Biochemist: The target is a bacterial heavy metal-responsive transcriptional regulator, and the binder is a nanobody.
The target sequence: MSEMKIGQLAKASGVKTDTVRYYETLKLIEPAGRTRSGYRVYDEAAVDRITFIRRSKSLGFKLSEITSLLELQTSQTASCEDMLLRTKAKIKEAEENIQYLKRMRNALESLAADCPGGAQPLTECPILDYLAASTIEMNNK
The starting nanobody, numbered sequentially rather than by an antibody scheme: QVQLQESGGGLVQAGGSLRLSCAASGNIDSNDPMGWYRQAPGKEREFVAAILSESYIVYADSVKGRFTISRDNAKNTVYLQMNSLKPEDTAVYYCASIEVNYWGQGTQVTVSS

Computed backbone of the complex, before any changes:
């Protein structure tokens, strides 16, 4: 039986001990038992669970979504289709972000193309005019 | 910026009930894990309840069966229904957005014997 105390689990999982305590408080992991002294011990199932959470987070899944993935992992009625559906939703989110970033890049390119550059005064800078535009700029008159 | 505002605290007799509310303003995702913590005088802050999703809710053992956490995503509000209150439940109760470490100002709950 491979038993680990909290510090060993944190090191094997690549997280801080506070992260282990956090996941345990939320019942995302459970200790395998206790020593005769009363310290919590963990096994490889805890390492696997923390690794699952870390990999899911790296793909953009939020903790609320990860609880759903964990439930699917243990479901007797779930199939690969259930996992695929959630993955496709995340792909759609990623595509929407790509399109947003493309629009932002295009806007920046337009501003850059309109700017004369060089030593032109900031009063004649279209980039600053766009960024500094205010609905109350006329109040000084 | 994100602000959390607790309300619903007060003085109640033992055996009574209170419902705490936590209204979130700003850019909190409706799926962000939310929770309640409490701190009694002279003690460290302790976990009370969390809602990670509509189907994943966690309670501290000391409140399980008496307290219920719930969420209304349309109002961007998290609730803590506290029943069968005991003097030991006396504390300042804090709402938190746990993953991004935002905290409310706290609301006092006092349970008289």
């Amino acid at each position: 039986m491979s038993e680990m105390k909290i510090g060993q689990l944190a090191k094997a999982s690549g997280v801080k001990t506070d992260t282990v305590r956090y996941y345990e408080t939320l019942k995302l992991i459970e200790p395998a038992g206790r020593t005769r002294s009363g310290y919590r011990v963990y096994d490889e199932a805890a390492v696997d669970r923390i690794t699952f959470i870390r990999r899911s987070k790296s793909l953009g899944f939020k903790l609320s979504e990860i609880t759903s993935l964990l439930e699917l992992q243990t479901s007797q009625t779930a199939s690969c289709e259930d996992m695929l559906l959630r993955t496709k939703a995340k792909i759609k989110e990623a595509e929407e972000n790509i399109q947003y970033l493309k629009r932002m890049r295009n806007a920046l390119e337009s501003l850059a193309a309109d700017c004369p550059g060089g030593a032109q005064p900031l009063t004649e800078c279209p980039i600053l005019d766009y960024l500094a535009a205010s609905t109350i700029e006329m109040n000084n008159k | 910026q994100v602000q959390l505002q607790e309300s619903g605290g007060g003085l109640v007799q033992a055996g009574g009930s209170l419902r705490l509310s936590c209204a979130a303003s700003g850019n909190i995702d409706s799926n962000d894990p939310m929770g309640w913590y409490r701190q009694a005088p002279g003690k460290e802050r302790e976990f009370v309840a969390a809602i990670l999703s509509e189907s994943y809710i966690v309670y501290a053992d000391s409140v399980k069966g008496r307290f219920t956490i719930s969420r209304d995503n349309a109002k961007n509000t998290v609730y803590l229904q506290m029943n069968s209150l005991k003097p030991e439940d006396t504390a300042v109760y804090y709402c938190a957005s746990i993953e991004v470490n935002y905290w409310g100002q706290g609301t006092q709950v006092t349970v008289s014997s």
Where is the site?

Structural biologist: It spans the target's helical residues around Y22–L26 and L63–E71, with K27, L28 and K62 in loops. Every structure and binding outcome here is computed, not measured.

Biochemist: Each candidate is compared with the reference, the best design so far. Binder S53, in CDR2, packs against target S64. Does S53T improve binding?

Structural biologist: No, predicted binding is on a par, so the reference stays. T53 still meets S64. Binder D32 gains a salt bridge to target K62, but other CDR2 packing loosens, perhaps offsetting it.

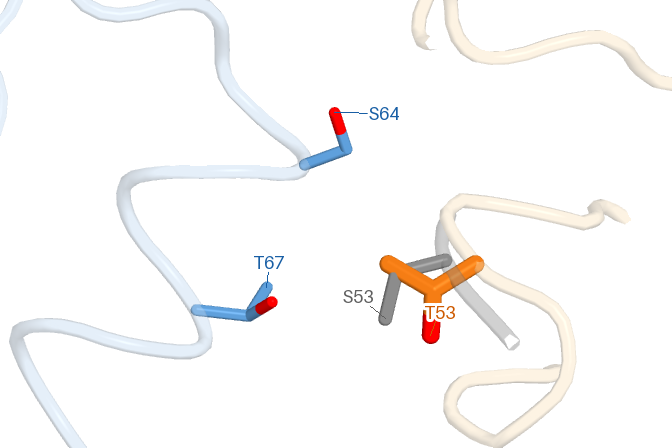
S53T beside target S64 and T67, with the old side chain gray, the new one orange and target residues blue. Here and below, any dashes link polar atoms that lie close in one sampled model; the description keeps to bonds found in a majority of the models.

Biochemist: Binder Y59 grazes target K27. E99, in CDR3, hydrogen-bonds to target Y22, pairs with K57 and packs against L63. With Y59L and E99Y, would binding suffer?

Structural biologist: Yes, severely in the prediction, with no reliable pose. Losing the well-connected glutamate is a plausible cause, but the replacements aren't separated.

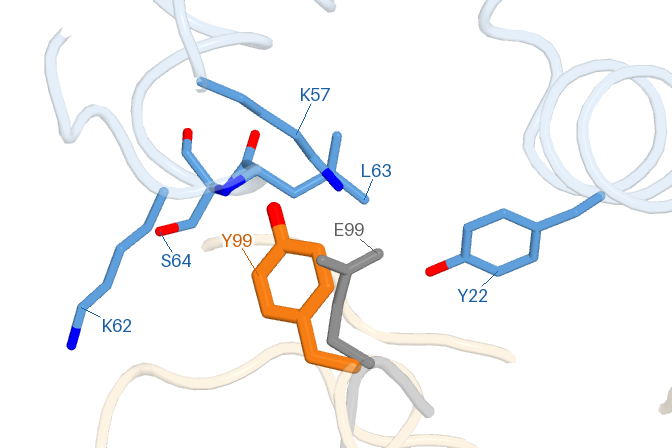
E99Y laid onto the earlier pose, with target Y22, K57, K62, L63 and S64.

Biochemist: Binder D32, in CDR1, only brushes target K62. True or false: D32N binds about as well as the reference.

Structural biologist: True, as modelled. N32 has no lasting contact, and E99 loses its bond to target Y22. Neither that bond nor the charge seems essential here.

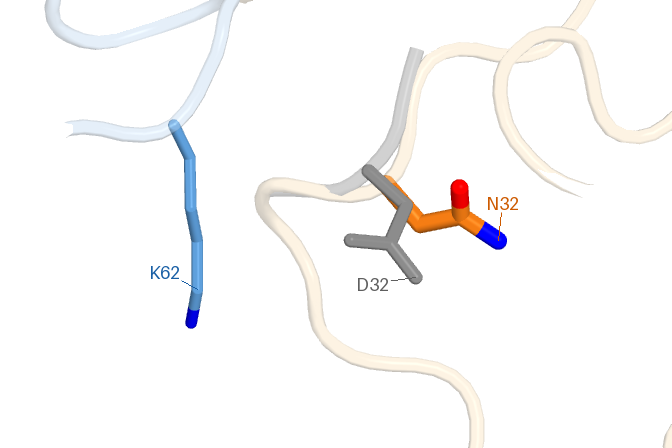
D32N near target K62.

Biochemist: Binder Y56 hydrogen-bonds to the target backbone at L26 and K27 and packs against L28 and T67, while I98 rests on Y22. Say whether Y56D with I98S raises binding.

Structural biologist: It doesn't; predicted binding falls sharply, and the placement becomes uncertain. Both replacements trade bulk for small polar groups, probably sacrificing packing, though either could be responsible.

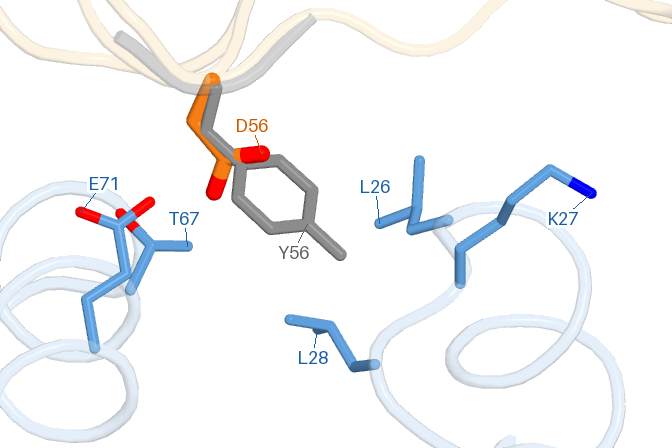
Y56D laid onto the earlier pose, with target L26, K27, L28, T67 and E71.

Biochemist: What happens if binder I98, on target Y22, gets the replacement I98V alone?

Structural biologist: Binding likely stays put. Valine still packs against Y22, although E99's bond to it goes. A smaller hydrophobic side chain apparently suffices.

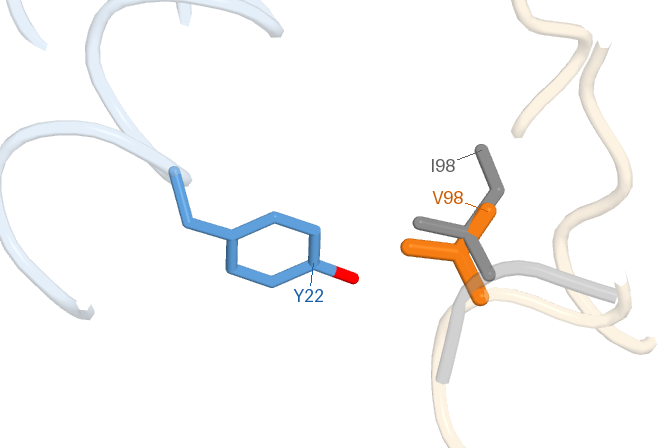
I98V against target Y22.

Biochemist: Binder D29 forms a salt bridge with target K62. If I order D29N, should I expect better or worse?

Structural biologist: Neither, it's predicted to be about the same. N29 makes no persistent contact, so that bridge seems to contribute little. The starting design remains the reference.

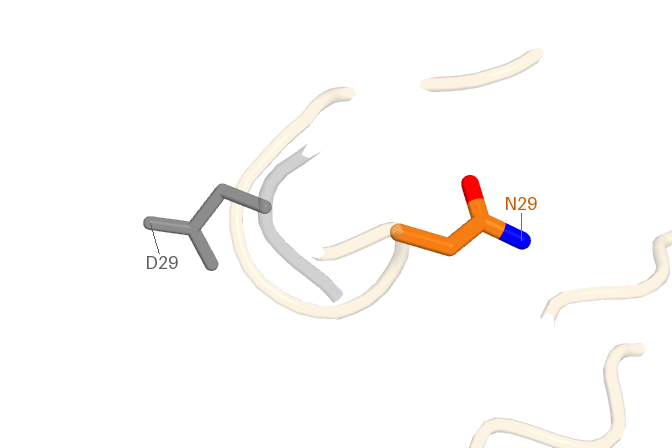
D29N, with the old binder laid onto the new pose and no target residue close enough to draw.

Biochemist: Binder P33, in CDR1, lightly touches target L63. Does P33A improve on the reference?

Structural biologist: Yes, predicted binding improves, and this becomes the reference. A33 is just as marginal against L63, but binder D32 now packs and pairs with target K62, and I98 gains a backbone hydrogen bond with Y22. The polar links from binder D29 to K62, N31 to S64 and E99 to Y22 disappear. Removing proline's rigid ring may let the loop settle differently.

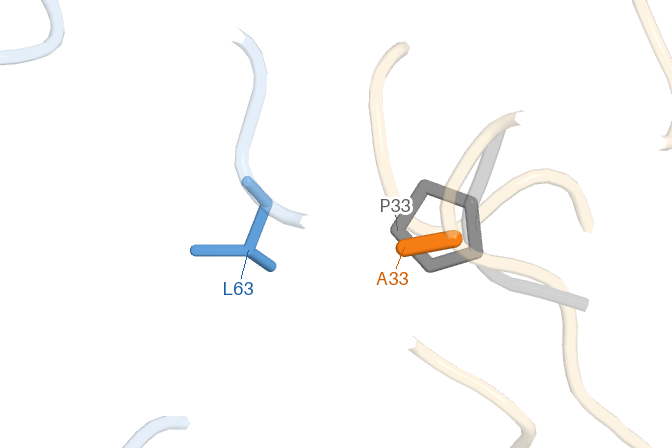
P33A beside target L63.

Biochemist: Binder Y56 now bonds to the target backbone at L26 and K27 and packs against K27 and T67. I98 bonds to Y22 and packs against it and L26. Would Y56H with I98L hurt binding?

Structural biologist: No, it's expected to improve, so both carry forward. H56 keeps the L26 bond and the packing, while L98 retains only L26. Binder E99 gains hydrogen bonds to target S64's side chain and backbone. Those may explain the gain, but neither replacement can take sole credit.

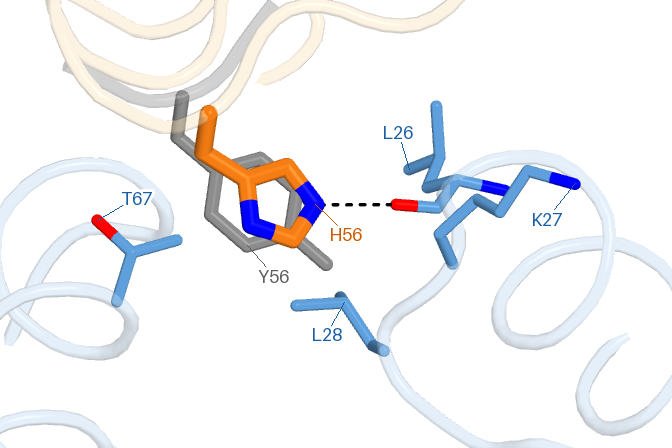
Y56H with target L26, K27, L28 and T67.

Biochemist: Binder S55 hydrogen-bonds to target E71. My claim is that S55R binds about equally.

Structural biologist: True in the prediction, and the reference stays. Despite its complementary charge, arginine only skims E71. Binder S53 bonds to E71 instead, possibly compensating.

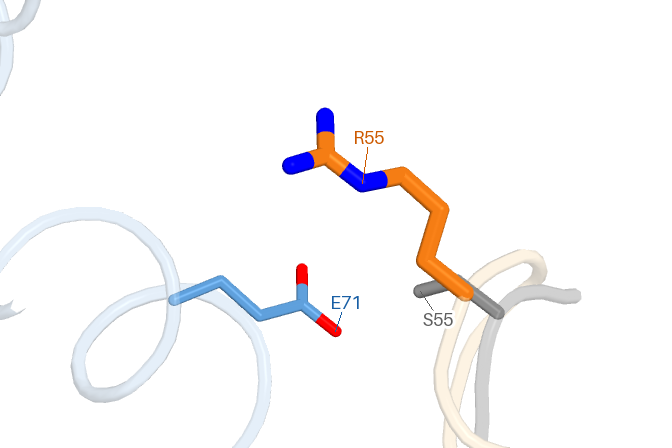
S55R near target E71.

Biochemist: Binder H56 holds the target's L26 backbone and lies against K27 and T67. Does H56D raise binding?

Structural biologist: It doesn't; modelled binding drops steeply. D56 merely grazes T67, and binder L52 loses target L28. Tyrosine and histidine both offer a ring and a hydrogen-bond donor, whereas aspartate offers neither and may repel the backbone carbonyl. This could also help explain the earlier Y56D result.

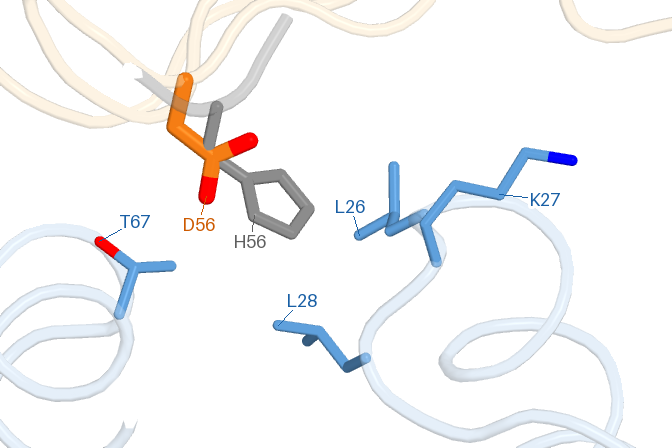
H56D with target L26, K27, L28 and T67.

Biochemist: In this reference, binder S53 sits loosely by target T67 and E71. What happens with S53T now?

Structural biologist: Binding likely goes up, giving a new reference. T53 packs against T67 and S68 and hydrogen-bonds to E71, though binder L98 loses target L26. Threonine adds a methyl while keeping the hydroxyl. It made no difference when facing S64, so the intervening replacements probably positioned it to help.

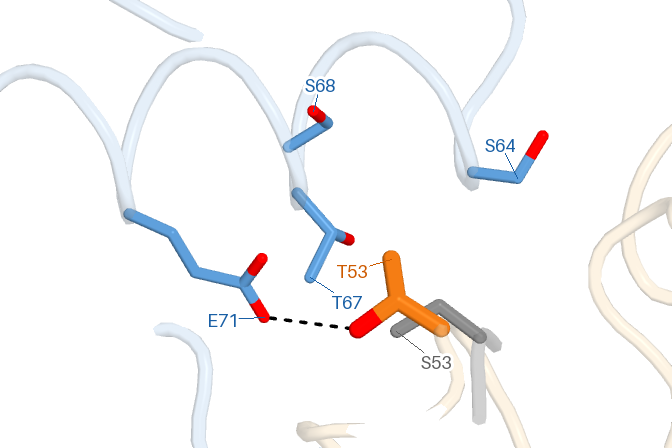
S53T with target S64, T67, S68 and E71.

Biochemist: Binder L52 packs against target L26, L28 and T67. Is L52N a better or worse one to order?

Structural biologist: Far worse by prediction, with no dependable pose. Asparagine is similar in size, but burying its amide against leucines probably costs hydration without supplying hydrogen-bond partners.

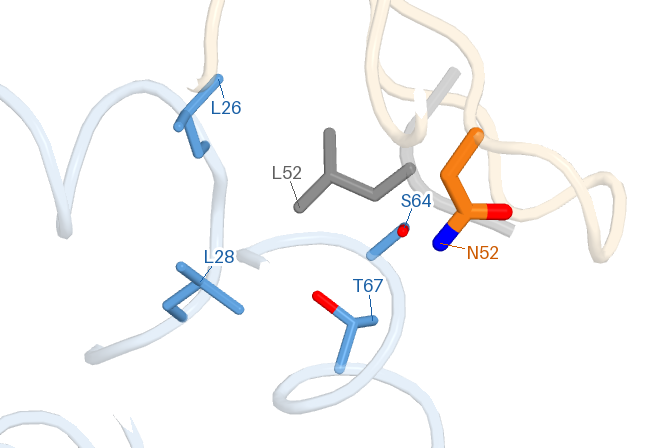
L52N laid onto the earlier pose, with target L26, L28, S64 and T67.

Biochemist: Binder D32 pairs with target K62, and T53 contacts T67, S68 and E71. Do D32E and T53Q together improve binding?

Structural biologist: No, computed binding declines greatly. Both new residues keep those contacts, and binder D29, N31 and L52 even gain some, so local contacts don't explain it. However, E99 loses its bonds to target S64. Either longer side chain might have nudged the interface out of register.

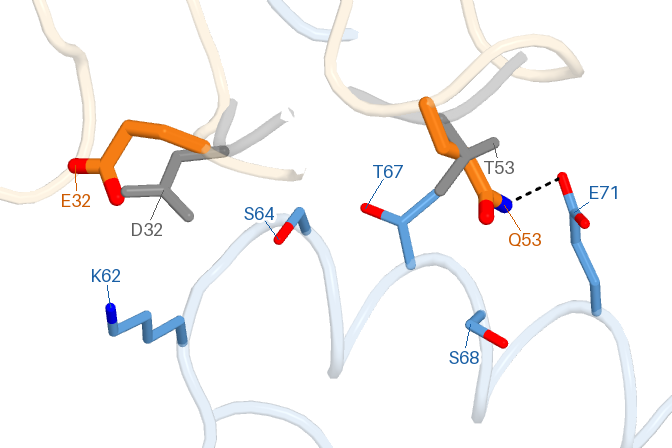
T53Q and D32E with target K62, S64, T67, S68 and E71.

Biochemist: Binder N101, in CDR3, has no consistent target contact. Would N101G make binding suffer?

Structural biologist: No, it's predicted to hold steady. Glycine doesn't engage the target either, so presumably little is at stake. The reference is unchanged.

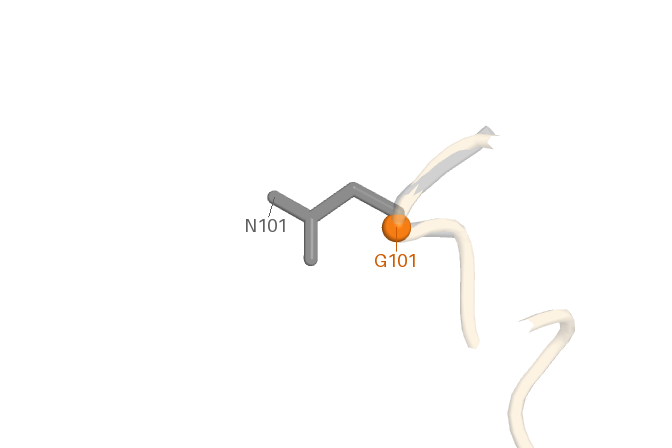
N101G, with no target residue close enough to draw.

Biochemist: Binder E99 packs against target K62 and L63 and hydrogen-bonds to the L63 and S64 backbone and the S64 side chain. True or false: E99M binds about equally.

Structural biologist: False; it's predicted to bind much worse. Methionine keeps the packing but loses the hydrogen bonds, the pose moves, and binder D32 loses its bridge to K62. The carboxylate probably anchors the binder by accepting bonds from backbone NH groups near the start of that helix.

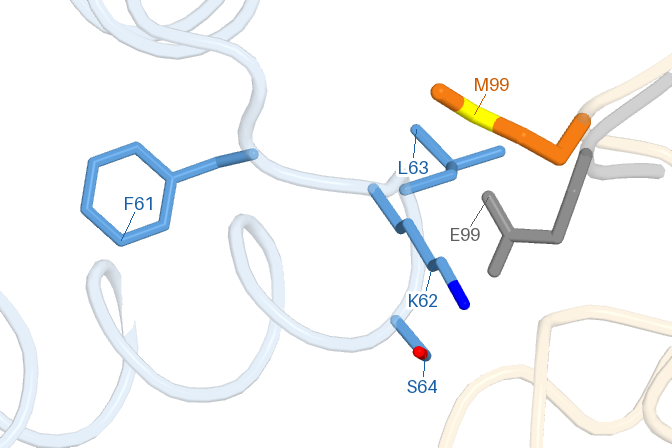
E99M with target F61, K62, L63 and S64.

Biochemist: Which design is best overall?

Structural biologist: The one carrying P33A, S53T, Y56H and I98L. Its modelled interface is confident, and its predicted binding is far better than the start's.
Its sequence: QVQLQESGGGLVQAGGSLRLSCAASGNIDSNDAMGWYRQAPGKEREFVAAILTESHIVYADSVKGRFTISRDNAKNTVYLQMNSLKPEDTAVYYCASLEVNYWGQGTQVTVSS

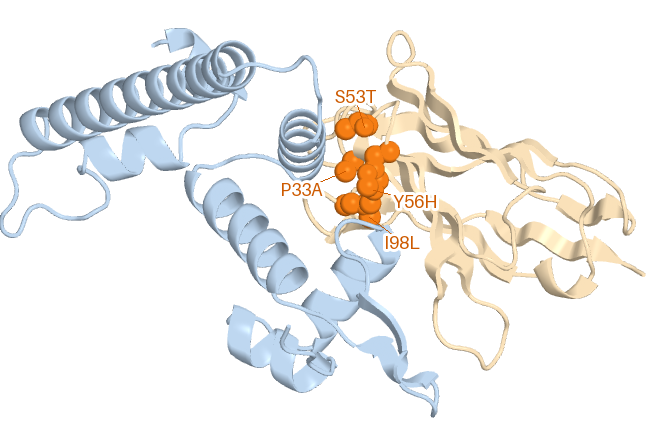
The final complex, with the target pale blue, the binder pale orange and side chains that differ from the start as orange spheres.

Biochemist: So what does this target want from a binder?

Structural biologist: The predictions favor hydrophobic cover for the target's T25–L28 stretch, supplied by binder L52 alongside F47 and V58. They favor a ring at binder 56 that can hydrogen-bond to target L26's backbone, and glutamate at 99 to hold L63 and S64. Alanine is preferred over proline at 33, and in that setting, with H56 and L98, threonine at 53 reaches target T67, S68 and E71. Binder D32 pairs with target K62 in the best design, while positions 29, 55, 98 and 101 tolerated single replacements where tried. The predictions argue against asparagine at 52, aspartate at 56, a side chain at 99 that gives up its hydrogen bonds, and lengthening 32 and 53 together.